The target is a Rieske domain-containing protein from Pseudomonadota.

Target sequence: MTEFKKVTTVEELSPGRCMTAVIDERYIAVFNVDGTFHALDGVCPHQGGLLGNGILNGCIVKCPEHGLRSDVATAAVPGGGLSVKKFAVRVEGSDVLVAMESATKEGQGHEHTNHQ

Starting nanobody (VHH), numbered sequentially like the target: QVQLVESGGGLVQTGGSLRLSCAASGRTYTIVLIGWFRQAPGKEREFVSSIQWLRGKTFYANSVKGRFTISRDNAKNTVYLQMNSLKAEDTAVYYCAAIIRIYGDEESAESYDYWGQGTQVTVSS

Backbone model:
């Protein structure tokens, strides 16, 4: 059974911003790209920094540790070979919710995926 | 919904050591990280060290790097600050604090949601 858990609100996480939270003993990063929310594994694959503490520019987040860039829409790390797990996000009223059982791994040479 | 209690402060001579404890209770499964701050008389609260709750990754202010070690005991929901080679300028009230959702800089006290009441550390020459 897929369960969505609240991580933030649309008011708390404004467009162009990102955050880190813990859900089910896992760091989760959440990003607001022009009103569209994305959720990734919160741990940067390179050096273990918190992606949700990074700087978001468009769909690209720059990890605060060493500046590794990740595409939050596709979960791809530019340059190939690495990707981040992505989770389904739903907005209900003003609540932003993440489904922990929805993790996927994408982006290795693939085109940009759907905005859903 | 998180409560934090510090202990282990006291009086110590320059060059000495103390170990502070920060016991967390309540909804501890929501904690992203625990940080230590300190405040000397007449000064603003300053960042000392932090540790990621789940992964144990540590970070230190430059003024304490090499002298202080932050650690955690998963079984006791407790974070420790081992303070070695203490100097007079380390005299302060030490606070532990927790973040449950990070939107900003983890070195900024304003980013922390829950605070302990503090424990006094006094370093005499």
């Amino acid at each position: 059974m897929t369960e969505f858990k609240k991580v933030t609100t649309v008011e708390e996480l404004s467009p162009g911003r990102c955050m880190t939270a813990v859900i089910d003993e896992r760091y989760i990063a959440v990003f607001n790209v022009d009103g569209t929310f994305h959720a990734l594994d919160g741990v940067c694959p390179h050096q273990g920094g918190l992606l949700g503490n990074g700087i978001l520019n468009g769909c690209i987040v720059k990890c605060p540790e060493h500046g590794l860039r990740s595409d939050v829409a596709t979960a791809a790390v530019p340059g190939g070979g690495l990707s981040v797990k992505k989770f389904a996000v739903r907005v209900e009223g003003s609540d932003v919710l993440v489904a922990m059982e929805s993790a996927t791994k994408e982006g290795q040479g693939h085109e940009h995926t759907n905005h859903q | 919904q998180v409560q934090l209690v510090e202990s282990g402060g006291g009086l110590v001579q320059t060059g000495g050591s103390l170990r502070l404890s920060c016991a967390a209770s309540g909804r501890t499964y929501t904690i992203v990280l625990i940080g230590w701050f300190r405040q000397a008389p007449g000064k603003e609260r300053e960042f000392v060290s932090s540790i990621q709750w789940l992964r144990g990754k540590t970070f230190y202010a430059n003024s304490v790097k090499g002298r202080f070690t932050i650690s955690r005991d998963n079984a006791k929901n407790t974070v420790y600050l081992q303070m070695n080679s203490l100097k007079a300028e380390d005299t302060a009230v030490y606070y532990c604090a927790a973040i449950i959702r990070i939107y900003g800089d983890e070195e900024s006290a304003e980013s922390y949601d829950y605070w302990g009441q503090g424990t006094q550390v006094t370093v005499s020459s």

All structures and outcomes here are computed from models of the binding interface, not measured.

## Mutant 1: R101Y

Binder R101, in CDR3, hydrogen-bonds to the backbone of target V7, forms a salt bridge with target E12 and lies against target M19. The takeaway for R101Y is that predicted binding deteriorates sharply. No reliable pose emerges, and the starting design remains the current lead. A rigid ring may be unable to copy arginine's flexible reach.

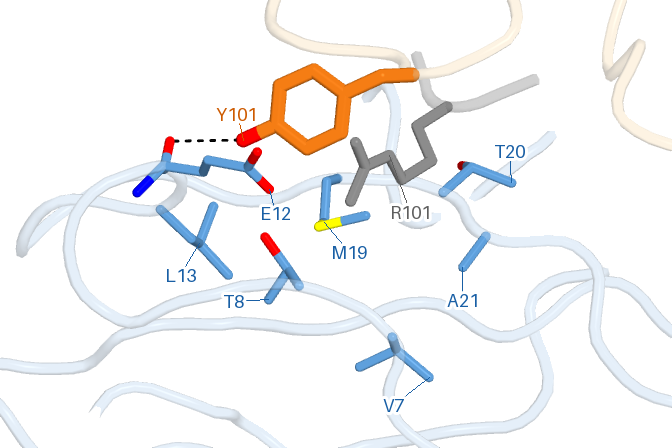
R101Y near target V7, E12 and M19, with the old side chain gray, the new one orange and target residues blue. Throughout, dashed lines are the polar contacts of just the one model drawn; a bond that most other predictions lack is treated as absent in the text.

## Mutant 2: R101S

R101S puts a small polar residue at the same site, facing target V7, E12 and M19. The expectation is that it greatly weakens binding. The pose is again uncertain, and the lead stands. Since both large and small replacements fail, the site probably favors arginine's combination of length and hydrogen-bond donors.

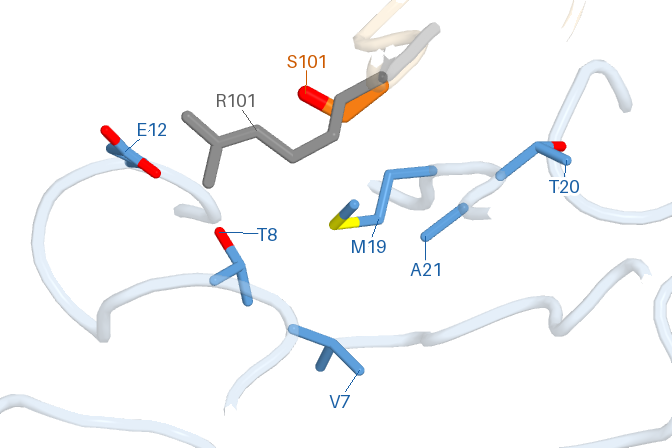
R101S near target V7, E12 and M19.

## Mutant 3: Y29R

Binder Y29, in CDR1, only grazes target V22. Under Y29R, the interface is predicted to become stronger, and this mutant becomes the current lead. The arginine rests against target E25 and forms a salt bridge with it, the likely source of the gain. Binder R101 meanwhile loses its bridge to target E12, which therefore seems dispensable.

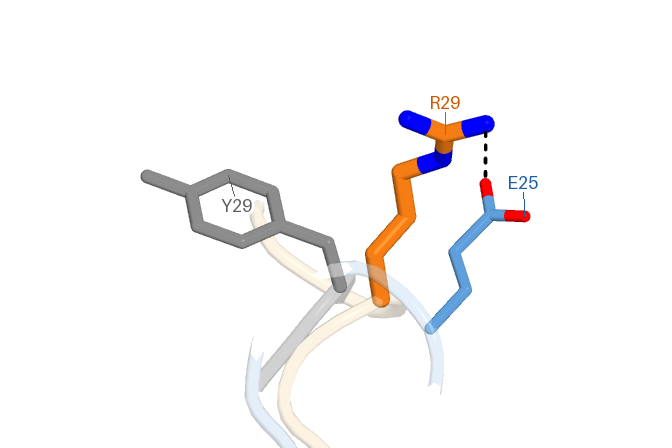
Y29R beside target E25.

## Mutant 4: L54F/Y103S

Binder L54, in CDR2, nestles against target V22, E25, R26 and Y27, with a backbone hydrogen bond to the last. Binder Y103, in CDR3, hydrogen-bonds to target T8, E12 and R17 and covers target L13 and M19. With L54F/Y103S in place, the binder is predicted to bind far worse, and both substitutions are dropped. The model finds no dependable pose. Two extensively engaged residues change together, so neither can be blamed alone.

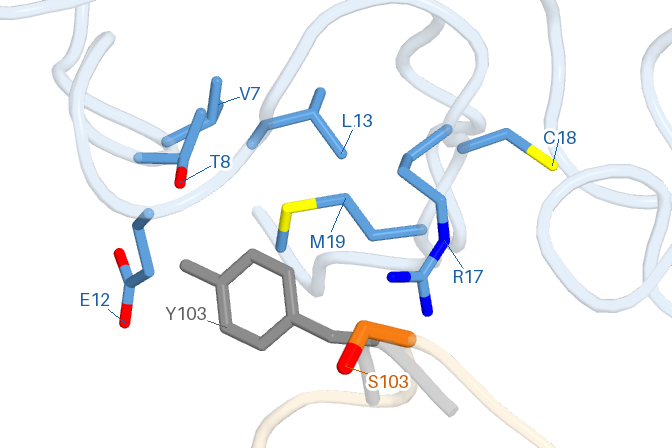
Y103S near target T8, E12, L13, R17 and M19.

## Mutant 5: Q52A/L54G/I102L

In CDR2, binder Q52 touches target L50, while binder L54 covers target V22 and E25 through Y27. Binder I102, in CDR3, pairs its backbone with target T20 and touches target N53. In the presence of Q52A/L54G/I102L, modelled binding appears greatly diminished, and the lead is retained. The placement is too uncertain to read. Trimming the CDR2 side chains plausibly removes needed nonpolar surface, though no substitution is isolated.

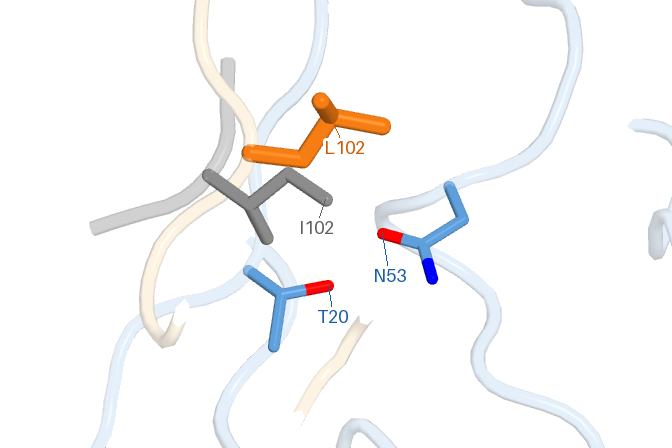
I102L near target T20 and N53.

## Mutant 6: T30I/Q52L/R55Y

Binder T30, in CDR1, brushes target V22, and binder Q52 meets target L50. Binder R55, in CDR2, lies along target Y27, V43 and G48. The predicted change in binding for T30I/Q52L/R55Y is an increase, and all three enter the current lead.

Binder I30 stays peripheral, L52 reaches both target Y27 and L50, and Y55 keeps target V43 and G48. Elsewhere, binder E106 gains a hydrogen bond to target N53, while binder R29, I102 and Y103 lose some close contact. Leucine may suit its greasy neighbors better than glutamine, but the credit belongs to the group.

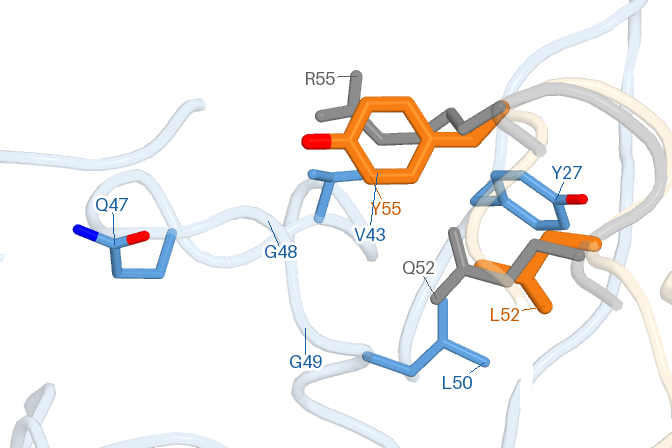
R55Y and Q52L near target Y27, V43, G48 and L50.

## Mutant 7: R27N

Binder R27, in CDR1, has no lasting contact with the target. For R27N, the takeaway is that predicted binding holds steady, so the lead is unchanged. Asparagine makes no consistent contact either, which probably explains the indifference.

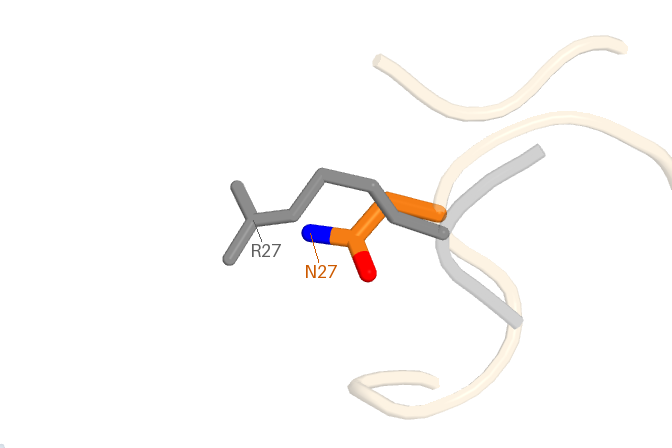
R27N, with no target residue close enough to draw.

## Mutant 8: I102T

Binder I102 now engages the target through backbone hydrogen bonding with target T20. The computed estimate is that I102T strengthens binding, and it joins the current lead.

Threonine keeps the backbone pairing and also fits against target T20. Binder Y55 gains contact with target Y27 and a hydrogen bond to the backbone of target G48, while binder V32 loses target V22 and binder Y103 loses its bond to target R17. The gain may reflect this resettling more than any need for a polar side chain.

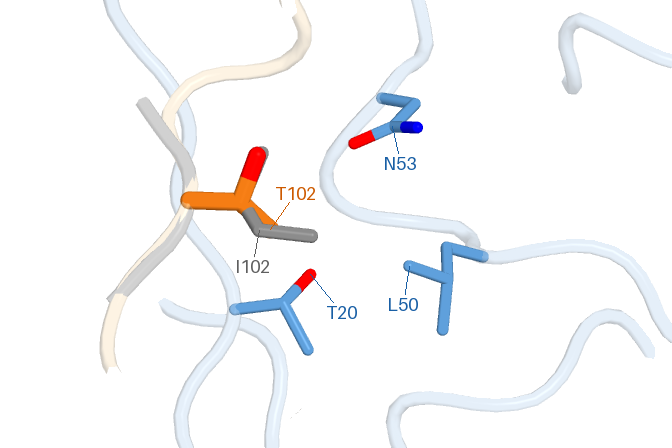
I102T near target T20, L50 and N53.

## Mutant 9: R27N

Binder R27 still makes no stable contact in the lead carrying T102. Under R27N, the interface is expected to become neither stronger nor weaker, and arginine stays. Asparagine again finds no partner, suggesting that the position lies outside the interface.

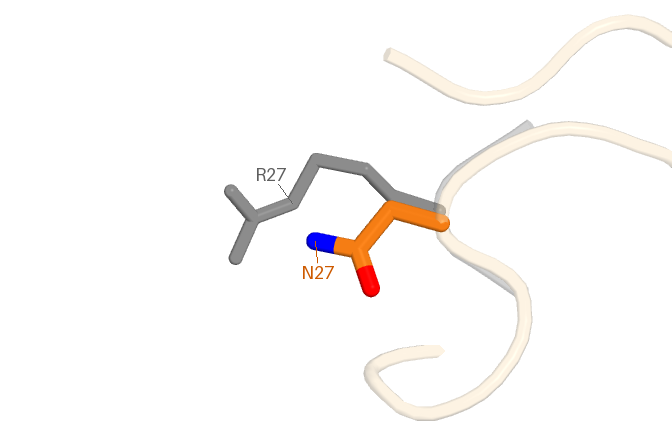
R27N, without nearby target residues to show.

## Mutant 10: I30V/Y55I/Y103S

Binder I30 skims target V22. Binder Y55 touches target Y27 and V43 and hydrogen-bonds to target G48. Binder Y103 bonds to target T8 and covers target E12, L13 and M19. With I30V/Y55I/Y103S in place, the model has the binder binding about as well as the lead, which stands.

Binder V30 remains marginal, and I55 retains target Y27 and V43. Binder S103 hydrogen-bonds to the backbone of target C18, and binder G104 gains a backbone bond to target N53, although binder V32 and T102 ease away from target T20. The new bonds may offset the missing ring. Y103S is thus tolerable in some settings, despite mutant 4.

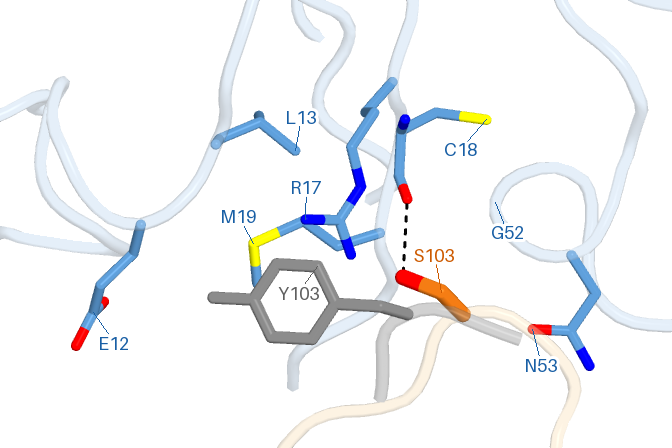
Y103S near target E12, C18, M19 and N53.

## Mutant 11: I31L

Binder I31, in CDR1, makes only glancing contact with target V22. In the presence of I31L, predicted binding appears unaffected, and the substitution is not kept. Leucine is equally marginal, so the branching of this side chain probably matters little.

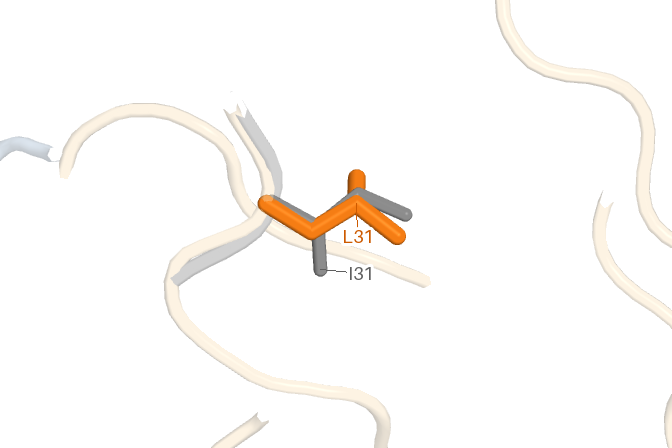
I31L, with no target residue within drawing range.

## Mutant 12: R29L/Y103L

In this lead, binder R29 only brushes target V22, while binder Y103 bonds to target T8 and covers target E12, L13 and M19. The computed change in binding for R29L/Y103L is a large decrease, and neither substitution is kept.

Binder L29 meets target E25. Binder L103 keeps target E12 and M19 and adds a backbone bond to target R17, but loses target T8 and L13. Binder T102 gains hydrogen bonds to target T20 and N53, while binder Y55 loses its bond to target G48. Placing leucines beside acidic target residues may be costly, though the contacts do not clearly explain so large a drop.

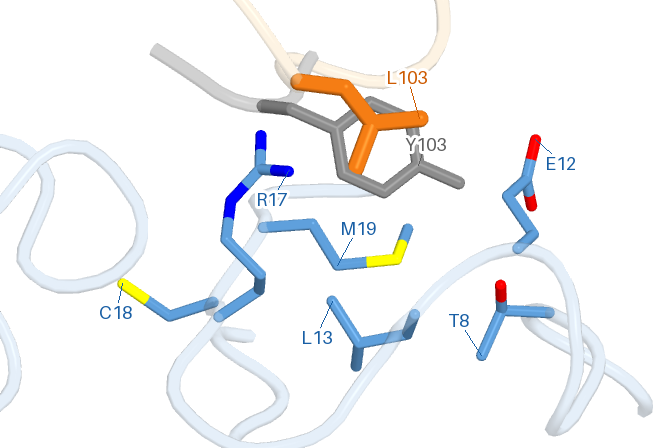
Y103L near target T8, E12, L13, R17 and M19.

## Mutant 13: Y55E/T102L

Binder Y55 contacts target Y27, V43 and G48, while binder T102 meets target T20 through both backbone and side chain. The takeaway for Y55E/T102L is that predicted binding improves, and both enter the current lead.

Binder E55 only grazes target Y27, G48 and G49, and binder L102 retains just the backbone pairing. These sparser contacts do not explain the gain. Leucine at 102 is evidently acceptable here, which points suspicion in mutant 5 toward CDR2.

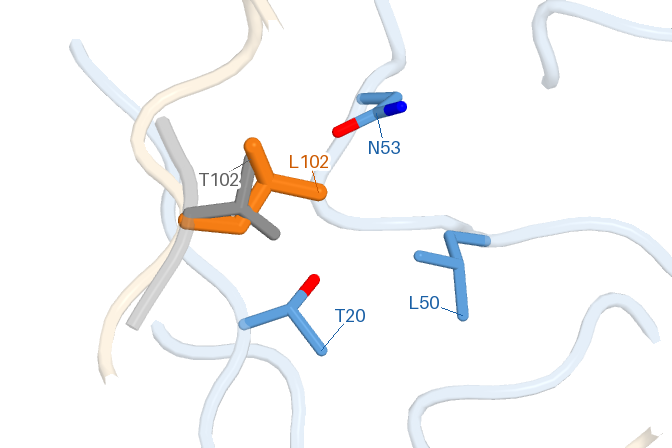
T102L near target T20, L50 and N53.

## Mutant 14: R29S/I100V/Y103R

Binder R29 now forms its salt bridge with target E25, and binder I100, in CDR3, lightly touches target T20 and A21. Binder Y103 bonds to target T8 and E12 and covers target L13 and M19. The expectation is that R29S/I100V/Y103R weakens binding severely, leaving the lead in place.

Binder S29 merely brushes target V22, V100 stays peripheral, and R103 keeps only target M19. Binder E106 also loses its bond to target N53. The combined loss of polar contacts is the likely cause.

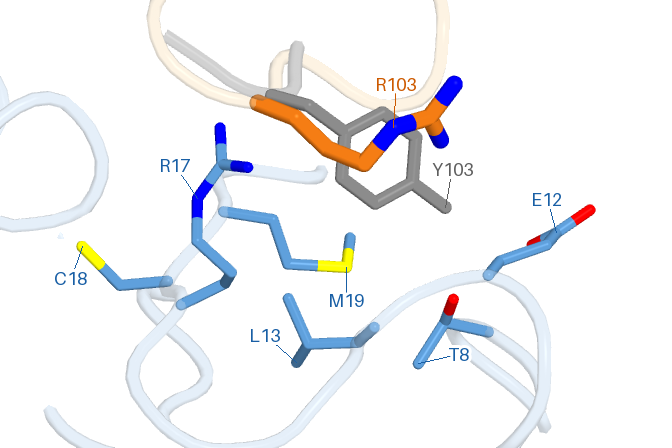
Y103R near target T8, E12, L13 and M19.

## Mutant 15: W53I/L54Y/E106Y

In CDR2, binder W53 and L54 make backbone hydrogen bonds to target Y27, and L54 also touches target V22, E25 and R26. Binder E106, in CDR3, bonds to target N53. Under W53I/L54Y/E106Y, the interface is predicted to stay about as strong, and the lead is retained.

Binder I53 and Y54 preserve the backbone bonds, and Y54 keeps its neighbors except target R26. Binder Y106 only skims target N53, while binder R101 gains close contact with target V7. The intact backbone pairing probably accounts for this tolerance, and ring size alone seems unlikely to explain mutant 4.

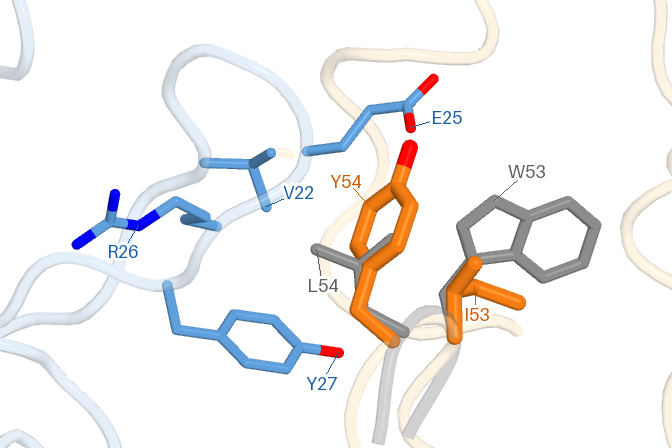
L54Y and W53I near target V22, E25, R26 and Y27.

## Mutant 16: G104L

Binder G104, in CDR3, sits just within reach of target N53. With G104L in place, the binder is expected to bind worse, and glycine stays. Leucine gains only a faint contact with target R17. The contacts say little, but the loop may need glycine's flexibility.

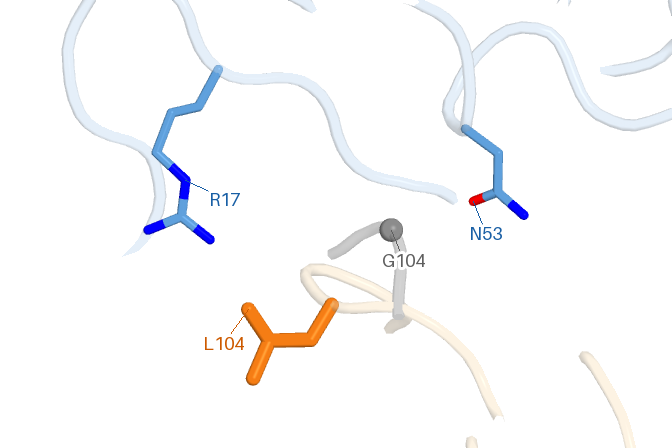
G104L near target R17 and N53.

## What the target favors

The best design is mutant 13, which differs from the start by Y29R/T30I/Q52L/R55E/I102L. It has a confidently modelled interface and is predicted to bind far better than the starting nanobody.

Final sequence: QVQLVESGGGLVQTGGSLRLSCAASGRTRIIVLIGWFRQAPGKEREFVSSILWLEGKTFYANSVKGRFTISRDNAKNTVYLQMNSLKAEDTAVYYCAAIIRLYGDEESAESYDYWGQGTQVTVSS

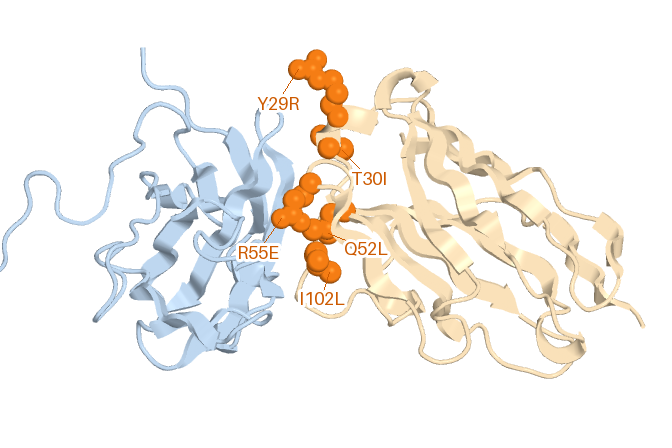
The final complex, with the target pale blue, the binder pale orange and side chains differing from the start as orange spheres.

The predictions favor a binder that pairs its backbone with the target's strands: binder 32, 53 and 54 with target Y27, and binder 102 with target T20. Side chains at 53 and 102 can vary while that pairing holds. Nonpolar binder V32 and L52 cover the patch around target T20, A21, Y27 and L50, and binder 54 appears to need a substantial side chain, such as leucine or tyrosine.

Around this core, the models favor arginine at binder 101 for target V7 and M19, and arginine at binder 29 for target E25. Binder K57 bridges to target E65, although its importance is untested. Tyrosine at binder 103 suits target T8, E12, L13 and M19, with serine tolerated in one setting. Binder 27, 30, 31 and 55 appear permissive.

The predictions argue against replacing binder R101, changing binder R29 and Y103 together, trimming binder 52 and 54 together, or putting a bulky residue in place of binder G104.